The surface covered by this binder is formed by helices of FliS, a flagellar secretion chaperone from Gammaproteobacteria. Aromatic and aliphatic side chains lie there among polar and charged ones. The binder is a 117-residue nanobody with three binding loops, CDR1 to CDR3, numbered sequentially rather than by an antibody scheme. All structures and binding outcomes here are computed, not measured.

Target sequence: MSPSSAALKQYAAVQVQSSVSEASPHRLTAMLFDGAIERINQAKGHMQRGELARQGELISAAMAIVAELAGSLNRDVAPQFVDHLDGLYDYIQRRLLEANRRQDLALLDEAGRLLGTVAEAWHAIGPDRPSAARAGA

Starting binder: QLQLVESGGGLVQAGGSMRLSCAASGFTFPPEMGWHRQAPGKQRELVAKILLTVTEYDDSVKGRFTISRDNTKNTVYLQMNSLKVEDTAVYYCAAKIYRSGKTYEYWGQGTQVTVSS

The two are predicted to dock like this:
Amino acid sequence: MSPSSAALKQYAAVQVQSSVSEASPHRLTAMLFDGAIERINQAKGHMQRGELARQGELISAAMAIVAELAGSLNRDVAPQFVDHLDGLYDYIQRRLLEANRRQDLALLDEAGRLLGTVAEAWHAIGPDRPSAARAGA
Amino acid sequence: QLQLVESGGGLVQAGGSMRLSCAASGFTFPPEMGWHRQAPGKQRELVAKILLTVTEYDDSVKGRFTISRDNTKNTVYLQMNSLKVEDTAVYYCAAKIYRSGKTYEYWGQGTQVTVSS
């Protein structure tokens, strides 16, 4: 645990440098999905323990990441796909807000599942699979 | 208003195949579309759905049924293979739209599928 503090700093530095220098827009978006999902999972643990301050911080961070996802997609490339994502992202953010307000694990699970589904769809249209990225397929 | 029209149902022998179609009009590319079924005396249950590119199937139909969509025709399909008498039901097309923080569900009128032994 204690040696992992130095290892975490080294890992974070590598992750930031890789993200800045060589990450594609697709990869950056995938990292945002992973970050939001991780925070939702952590918030679930705090919600179960009644730790409201940490629950709220993690849910707010997840909502900010989802807002970034909503604002970062290129509408010129796939406008109908983006319209679908806008609606889904808005719904997910509202579910997260309501889950936090009511301490409702089911709403938190719903938000996590939907976000996971969007992440899976995003990975399917990655650089390795351009033909599989046909609109709405 | 989004309207869903199913077609392709009917009578088929057990072991046979059938393809259901659901044409959506009034709203382009619903993000979530799927099929539900209701057997006599039972509650309506999910059969298969597709959200964006991700599919989900009820365990009872995995490996036998395939959902797909053609976004150029705004149509979702259910290919049903290795049909069983237990698959006899009214099959309903459904779509879900996420808008303004709410979900809106739309249902077709249903199409009868009867599997005879």

## Trial 1: Gly101Met + Lys102Thr

The model suggests that Gly101Met + Lys102Thr leaves affinity lower than at the start. In CDR3, the backbone of Gly101 hydrogen-bonds to target Asp90, whereas methionine gives up that bond and rests against target Arg94. Either residue at binder position 102 only grazes target Tyr91. The lost bond is a plausible cause, though the edits are not separated. The starting design stays.

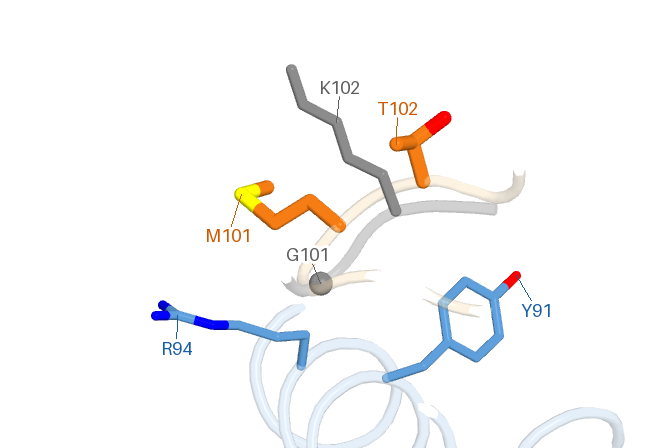
Gly101Met + Lys102Thr near target Tyr91 and Arg94, with the old binder laid onto the new pose, old side chains gray, new ones orange and target residues blue. Only one of the repeated predictions is pictured each time, with dashes for its possible hydrogen bonds; the discussion ignores those that don't recur across predictions.

## Trial 2: Pro31Leu + Ser100Met

Pro31Leu + Ser100Met is predicted to render the binder more potent at binding FliS. In CDR1, Pro31 contacts only target His84, while leucine also reaches Phe81 and Leu85. Binder Thr28 gains a hydrogen bond to target His84, and CDR3 position 100 remains at the fringe of target Asp90 and Arg94. Burial of more nonpolar surface probably contributes. Both edits are carried forward.

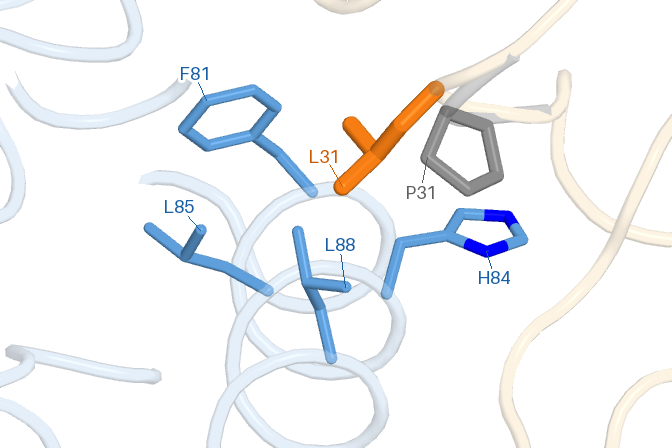
Pro31Leu beside target Phe81, His84, Leu85 and Leu88, with the old binder laid onto the new pose.

## Trial 3: Lys102Glu

The modelled interaction of the Lys102Glu variant keeps about the strength of the best design so far. Both side chains merely brush target Tyr91, which may be why this CDR3 position tolerates a reversal of charge. Lys102 stays.

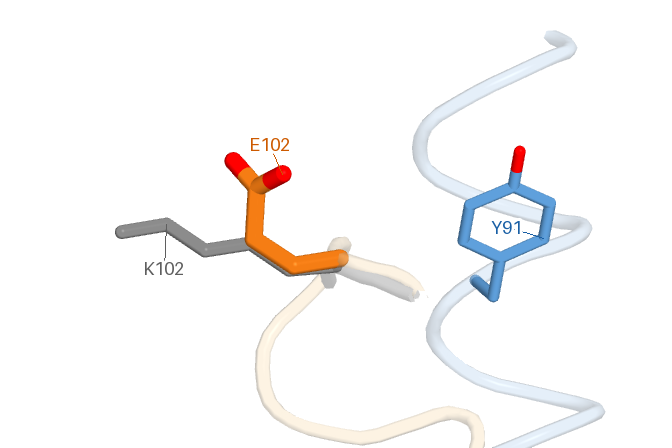
Lys102Glu beside target Tyr91.

## Trial 4: Phe29Ser + Leu52Phe

For Phe29Ser + Leu52Phe, the prediction is a setback. In CDR2, Phe52 keeps the leucine's contacts with target Phe81, Val118 and Ala121 and adds Leu85. In CDR1, Ser29 makes a backbone hydrogen bond to target His84, which Phe29 hardly reaches, but Thr28 loses a hydrogen bond to that histidine. Crowding by the new ring or a shift in CDR1 could outweigh the added contacts. Neither edit is kept.

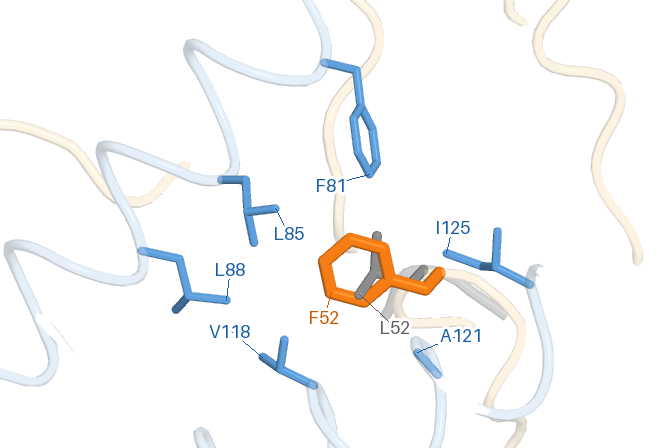
Leu52Phe among target Phe81, Leu85, Val118 and Ala121.

## Trial 5: Thr28Asp + Leu31Pro

The binder is altered by Thr28Asp + Leu31Pro, and its predicted grip loosens. Asp28 still lies against target Gln80 and keeps a backbone hydrogen bond to His84, but lacks the threonine's additional bond to it. Binder Pro31 retains target His84 while losing Phe81 and Leu85. Either loss could matter, and both edits are dropped.

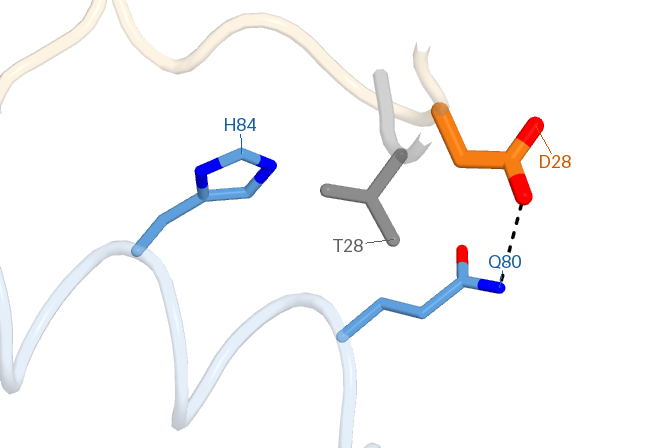
Thr28Asp beside target Gln80 and His84.

## Trial 6: Phe27Asn

The Phe27Asn variant is computed to bind more tightly than the best design so far. In CDR1, Phe27 has no lasting contact with FliS. Asparagine just skims target Gln80, while binder Thr28 stops packing against that residue. A small amide may suit this polar edge, but the contacts alone do not explain the gain. Asn27 is carried forward.

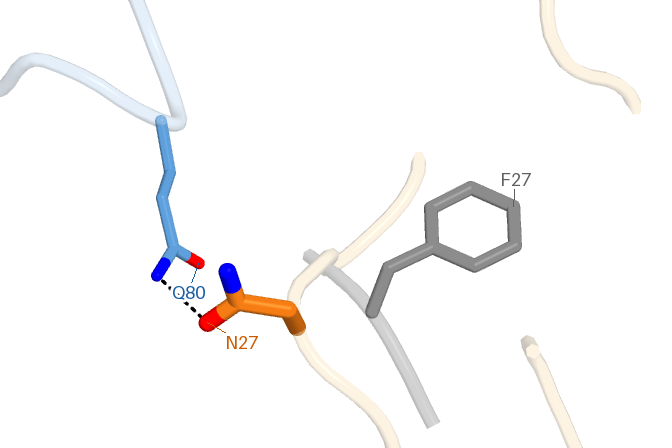
Phe27Asn beside target Gln80.

## Trial 7: Asn27Phe + Arg99Tyr

The model suggests that Asn27Phe + Arg99Tyr lowers affinity. Binder position 27 trades its glancing contact with target Gln80 for packing against His84, and binder Thr28 and Phe29 settle against target Gln80 and Phe81, respectively. CDR3 position 99 has no stable contact either way. The extra packing does not explain the decline, which is nonetheless consistent with undoing the previous edit. Neither edit is kept.

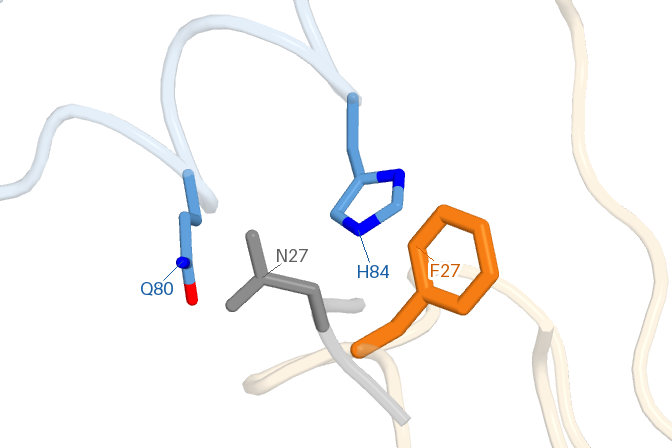
Asn27Phe beside target Gln80 and His84.

## Trial 8: Tyr98Glu

Tyr98Glu is expected to render the binder far less potent at binding FliS. In CDR3, Tyr98 lies against target Leu88, Tyr91 and Leu114. The variant cannot be placed reliably, so its contacts are unknown. Glutamate presumably suits this hydrophobic patch poorly, since burying a carboxylate strips it of water. Tyr98 stays.

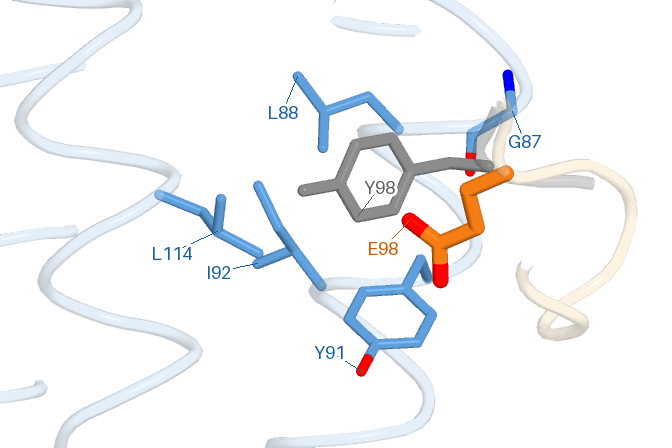
Tyr98Glu laid onto the earlier design's pose, near target Leu88, Tyr91 and Leu114.

## Trial 9: Ile97Tyr

The computed interaction of the Ile97Tyr variant loses strength against the best design so far. Both side chains pack from CDR3 against target His84, and binder Pro30 now joins them. These contacts reveal no clear penalty, though the larger ring may fit less comfortably. Ile97 stays.

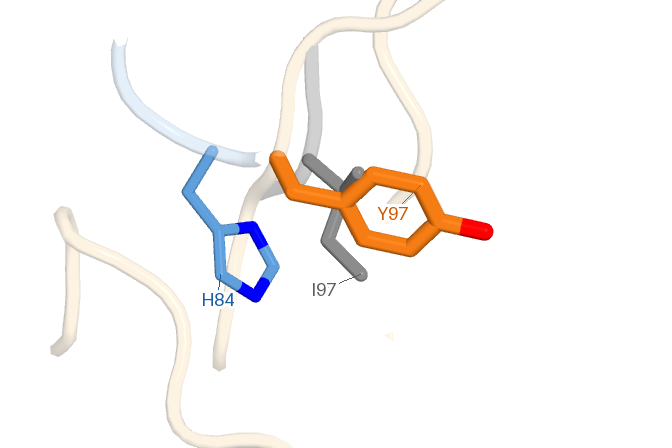
Ile97Tyr beside target His84.

## Trial 10: Tyr98Asn

For Tyr98Asn, the prediction is a large setback. The tyrosine's packing against target Leu88, Tyr91 and Leu114 gives way to an uncertain binding geometry. Asparagine is neutral, so charge alone cannot explain both results at this position. The likelier shared cause is loss of the broad aromatic surface. Tyr98 is retained.

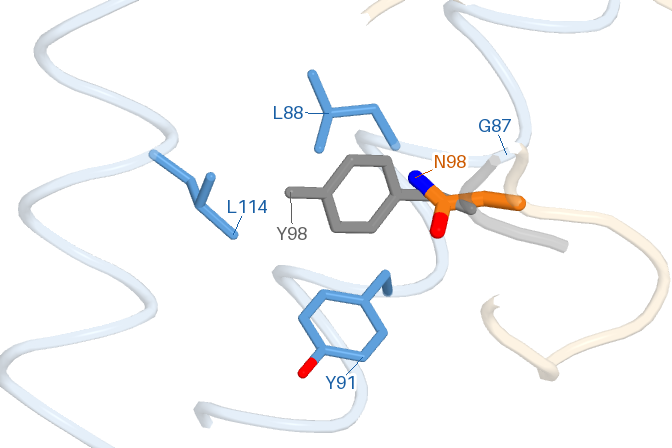
Tyr98Asn laid onto the earlier design's pose, near target Leu88, Tyr91 and Leu114.

## Trial 11: Val54Glu + Met100Arg

With Val54Glu + Met100Arg, the binder's modelled grip loosens greatly. In CDR2, Val54 contacts target Thr117, Glu120 and Ala121. Glutamate loses the alanine contact and brings its negative charge close to Glu120. Binder position 100 still only skirts target Asp90 and Arg94. Repulsion between the glutamates is the likeliest explanation, although the arginine may contribute. Both edits are dropped.

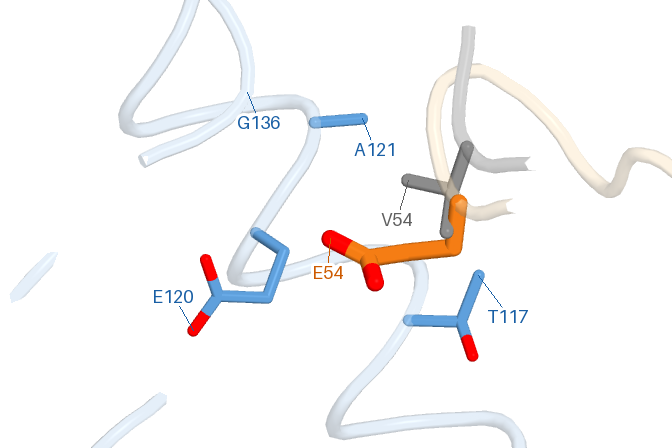
Val54Glu beside target Thr117, Glu120 and Ala121.

## Trial 12: Leu31Pro + Thr53Pro

The Leu31Pro + Thr53Pro variant is predicted to bind far less tightly than the best design so far. Beforehand, binder Leu31 covers target Phe81, His84, Leu85 and Leu88, and Thr53 in CDR2 meets target Leu8. Afterwards, no dependable arrangement of the complex emerges. Proline restricts the backbone and could disturb either loop. Neither edit is kept.

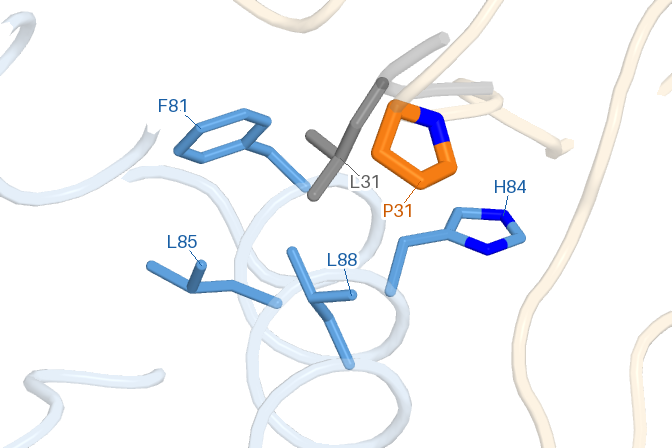
Leu31Pro near target Phe81, His84, Leu85 and Leu88.

## Trial 13: Leu31Pro

The model suggests that Leu31Pro alone leaves affinity much lower than before. The leucine spanning target Phe81, His84, Leu85 and Leu88 is gone, and the binder's placement is again uncertain. This edit thus suffices for a large loss, probably because proline lacks the reach to cover the patch. Leu31 stays.

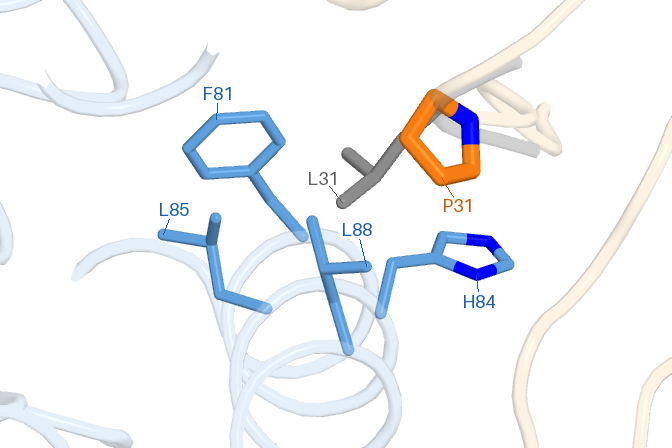
Leu31Pro with target Phe81, His84, Leu85 and Leu88.

## Trial 14: Glu32Asp + Thr103Ala

Glu32Asp + Thr103Ala is predicted to render the binder more potent at binding FliS. Neither acid at CDR1 position 32 keeps steady contact with the target, and Ala103 in CDR3 rests against target Tyr91 as the threonine does. Smaller side chains might let the loops settle more easily, but the contacts neither explain the gain nor assign it to one edit. Both are carried forward.

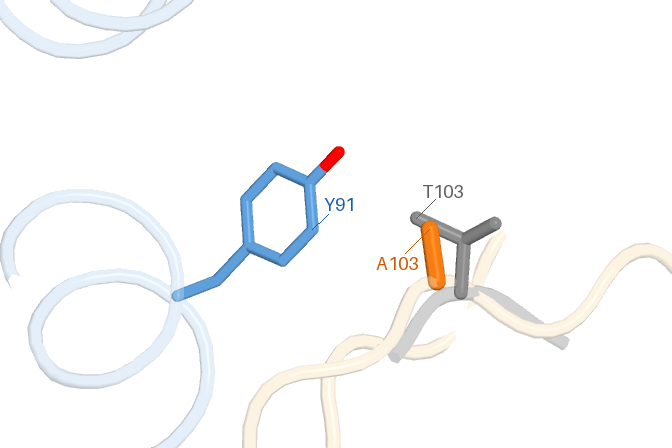
Thr103Ala beside target Tyr91.

## Trial 15: Leu51Thr + Lys102Met

The modelled interaction of the Leu51Thr + Lys102Met variant loses much strength against the best design so far. CDR2 position 51 still meets target Thr117, and binder position 102 still grazes target Tyr91, but binder Ile97 loses its packing against target His84. Because position 102 tolerates glutamate, suspicion falls on the shorter, more polar Thr51, though it is not tested alone. Both edits are dropped.

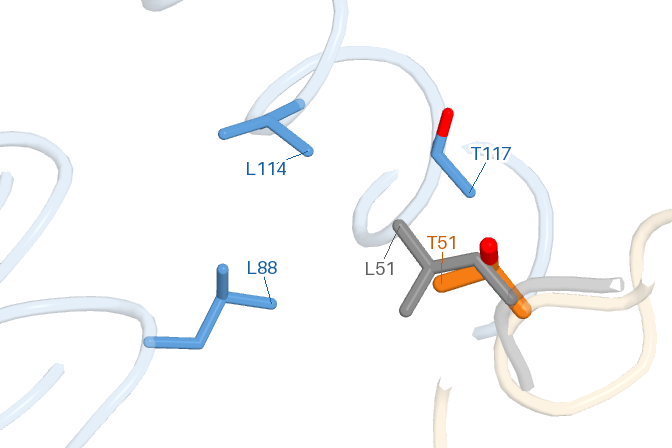
Leu51Thr near target Leu88, Leu114 and Thr117.

## The design and its interface

The best design overall comes from trial 14 and carries Phe27Asn + Pro31Leu + Glu32Asp + Ser100Met + Thr103Ala. It is predicted to bind far better than the start, with a confidently modelled interface.

Final binder: QLQLVESGGGLVQAGGSMRLSCAASGNTFPLDMGWHRQAPGKQRELVAKILLTVTEYDDSVKGRFTISRDNTKNTVYLQMNSLKVEDTAVYYCAAKIYRMGKAYEYWGQGTQVTVSS

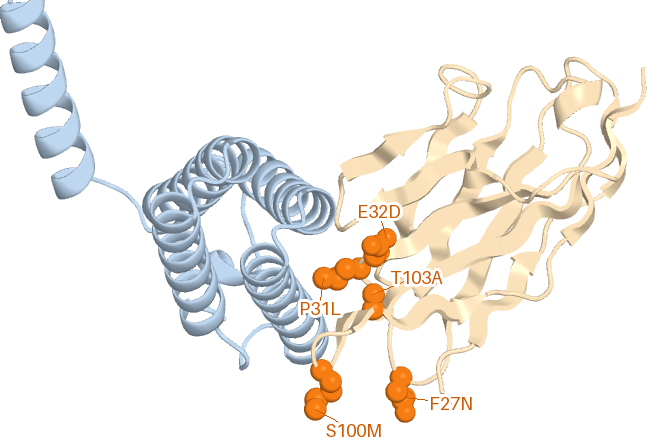
The whole final complex, with FliS pale blue, the binder pale orange and side chains that differ from the start as orange spheres.

The predictions favor hydrophobic coverage of the FliS helices, most clearly by leucine at binder position 31, over target Phe81, His84 and Leu85, and tyrosine at 98, over target Leu88, Tyr91 and Leu114. Isoleucine is preferred to tyrosine at binder position 97. Paired edits give less direct support to the aliphatic CDR2 residues: Leu51 against target Thr117, Leu52 against Phe81, Val118 and Ala121, and Val54 beside Glu120.

Small or polar residues complete the favored interface. Binder Asn27 and Gly101 make backbone hydrogen bonds to target Gln80 and Asp90, respectively, Thr28 bonds to target His84, and Ala103 suffices against target Tyr91. Binder Lys49 remains near the like charge of target Arg113, a pairing left untested.

The predictions argue against proline at binder position 31 and smaller polar or acidic residues at 98. More tentatively, they favor keeping glycine at 101 and avoiding threonine at 51, an aromatic ring at 52, and a negative charge at 54 beside target Glu120.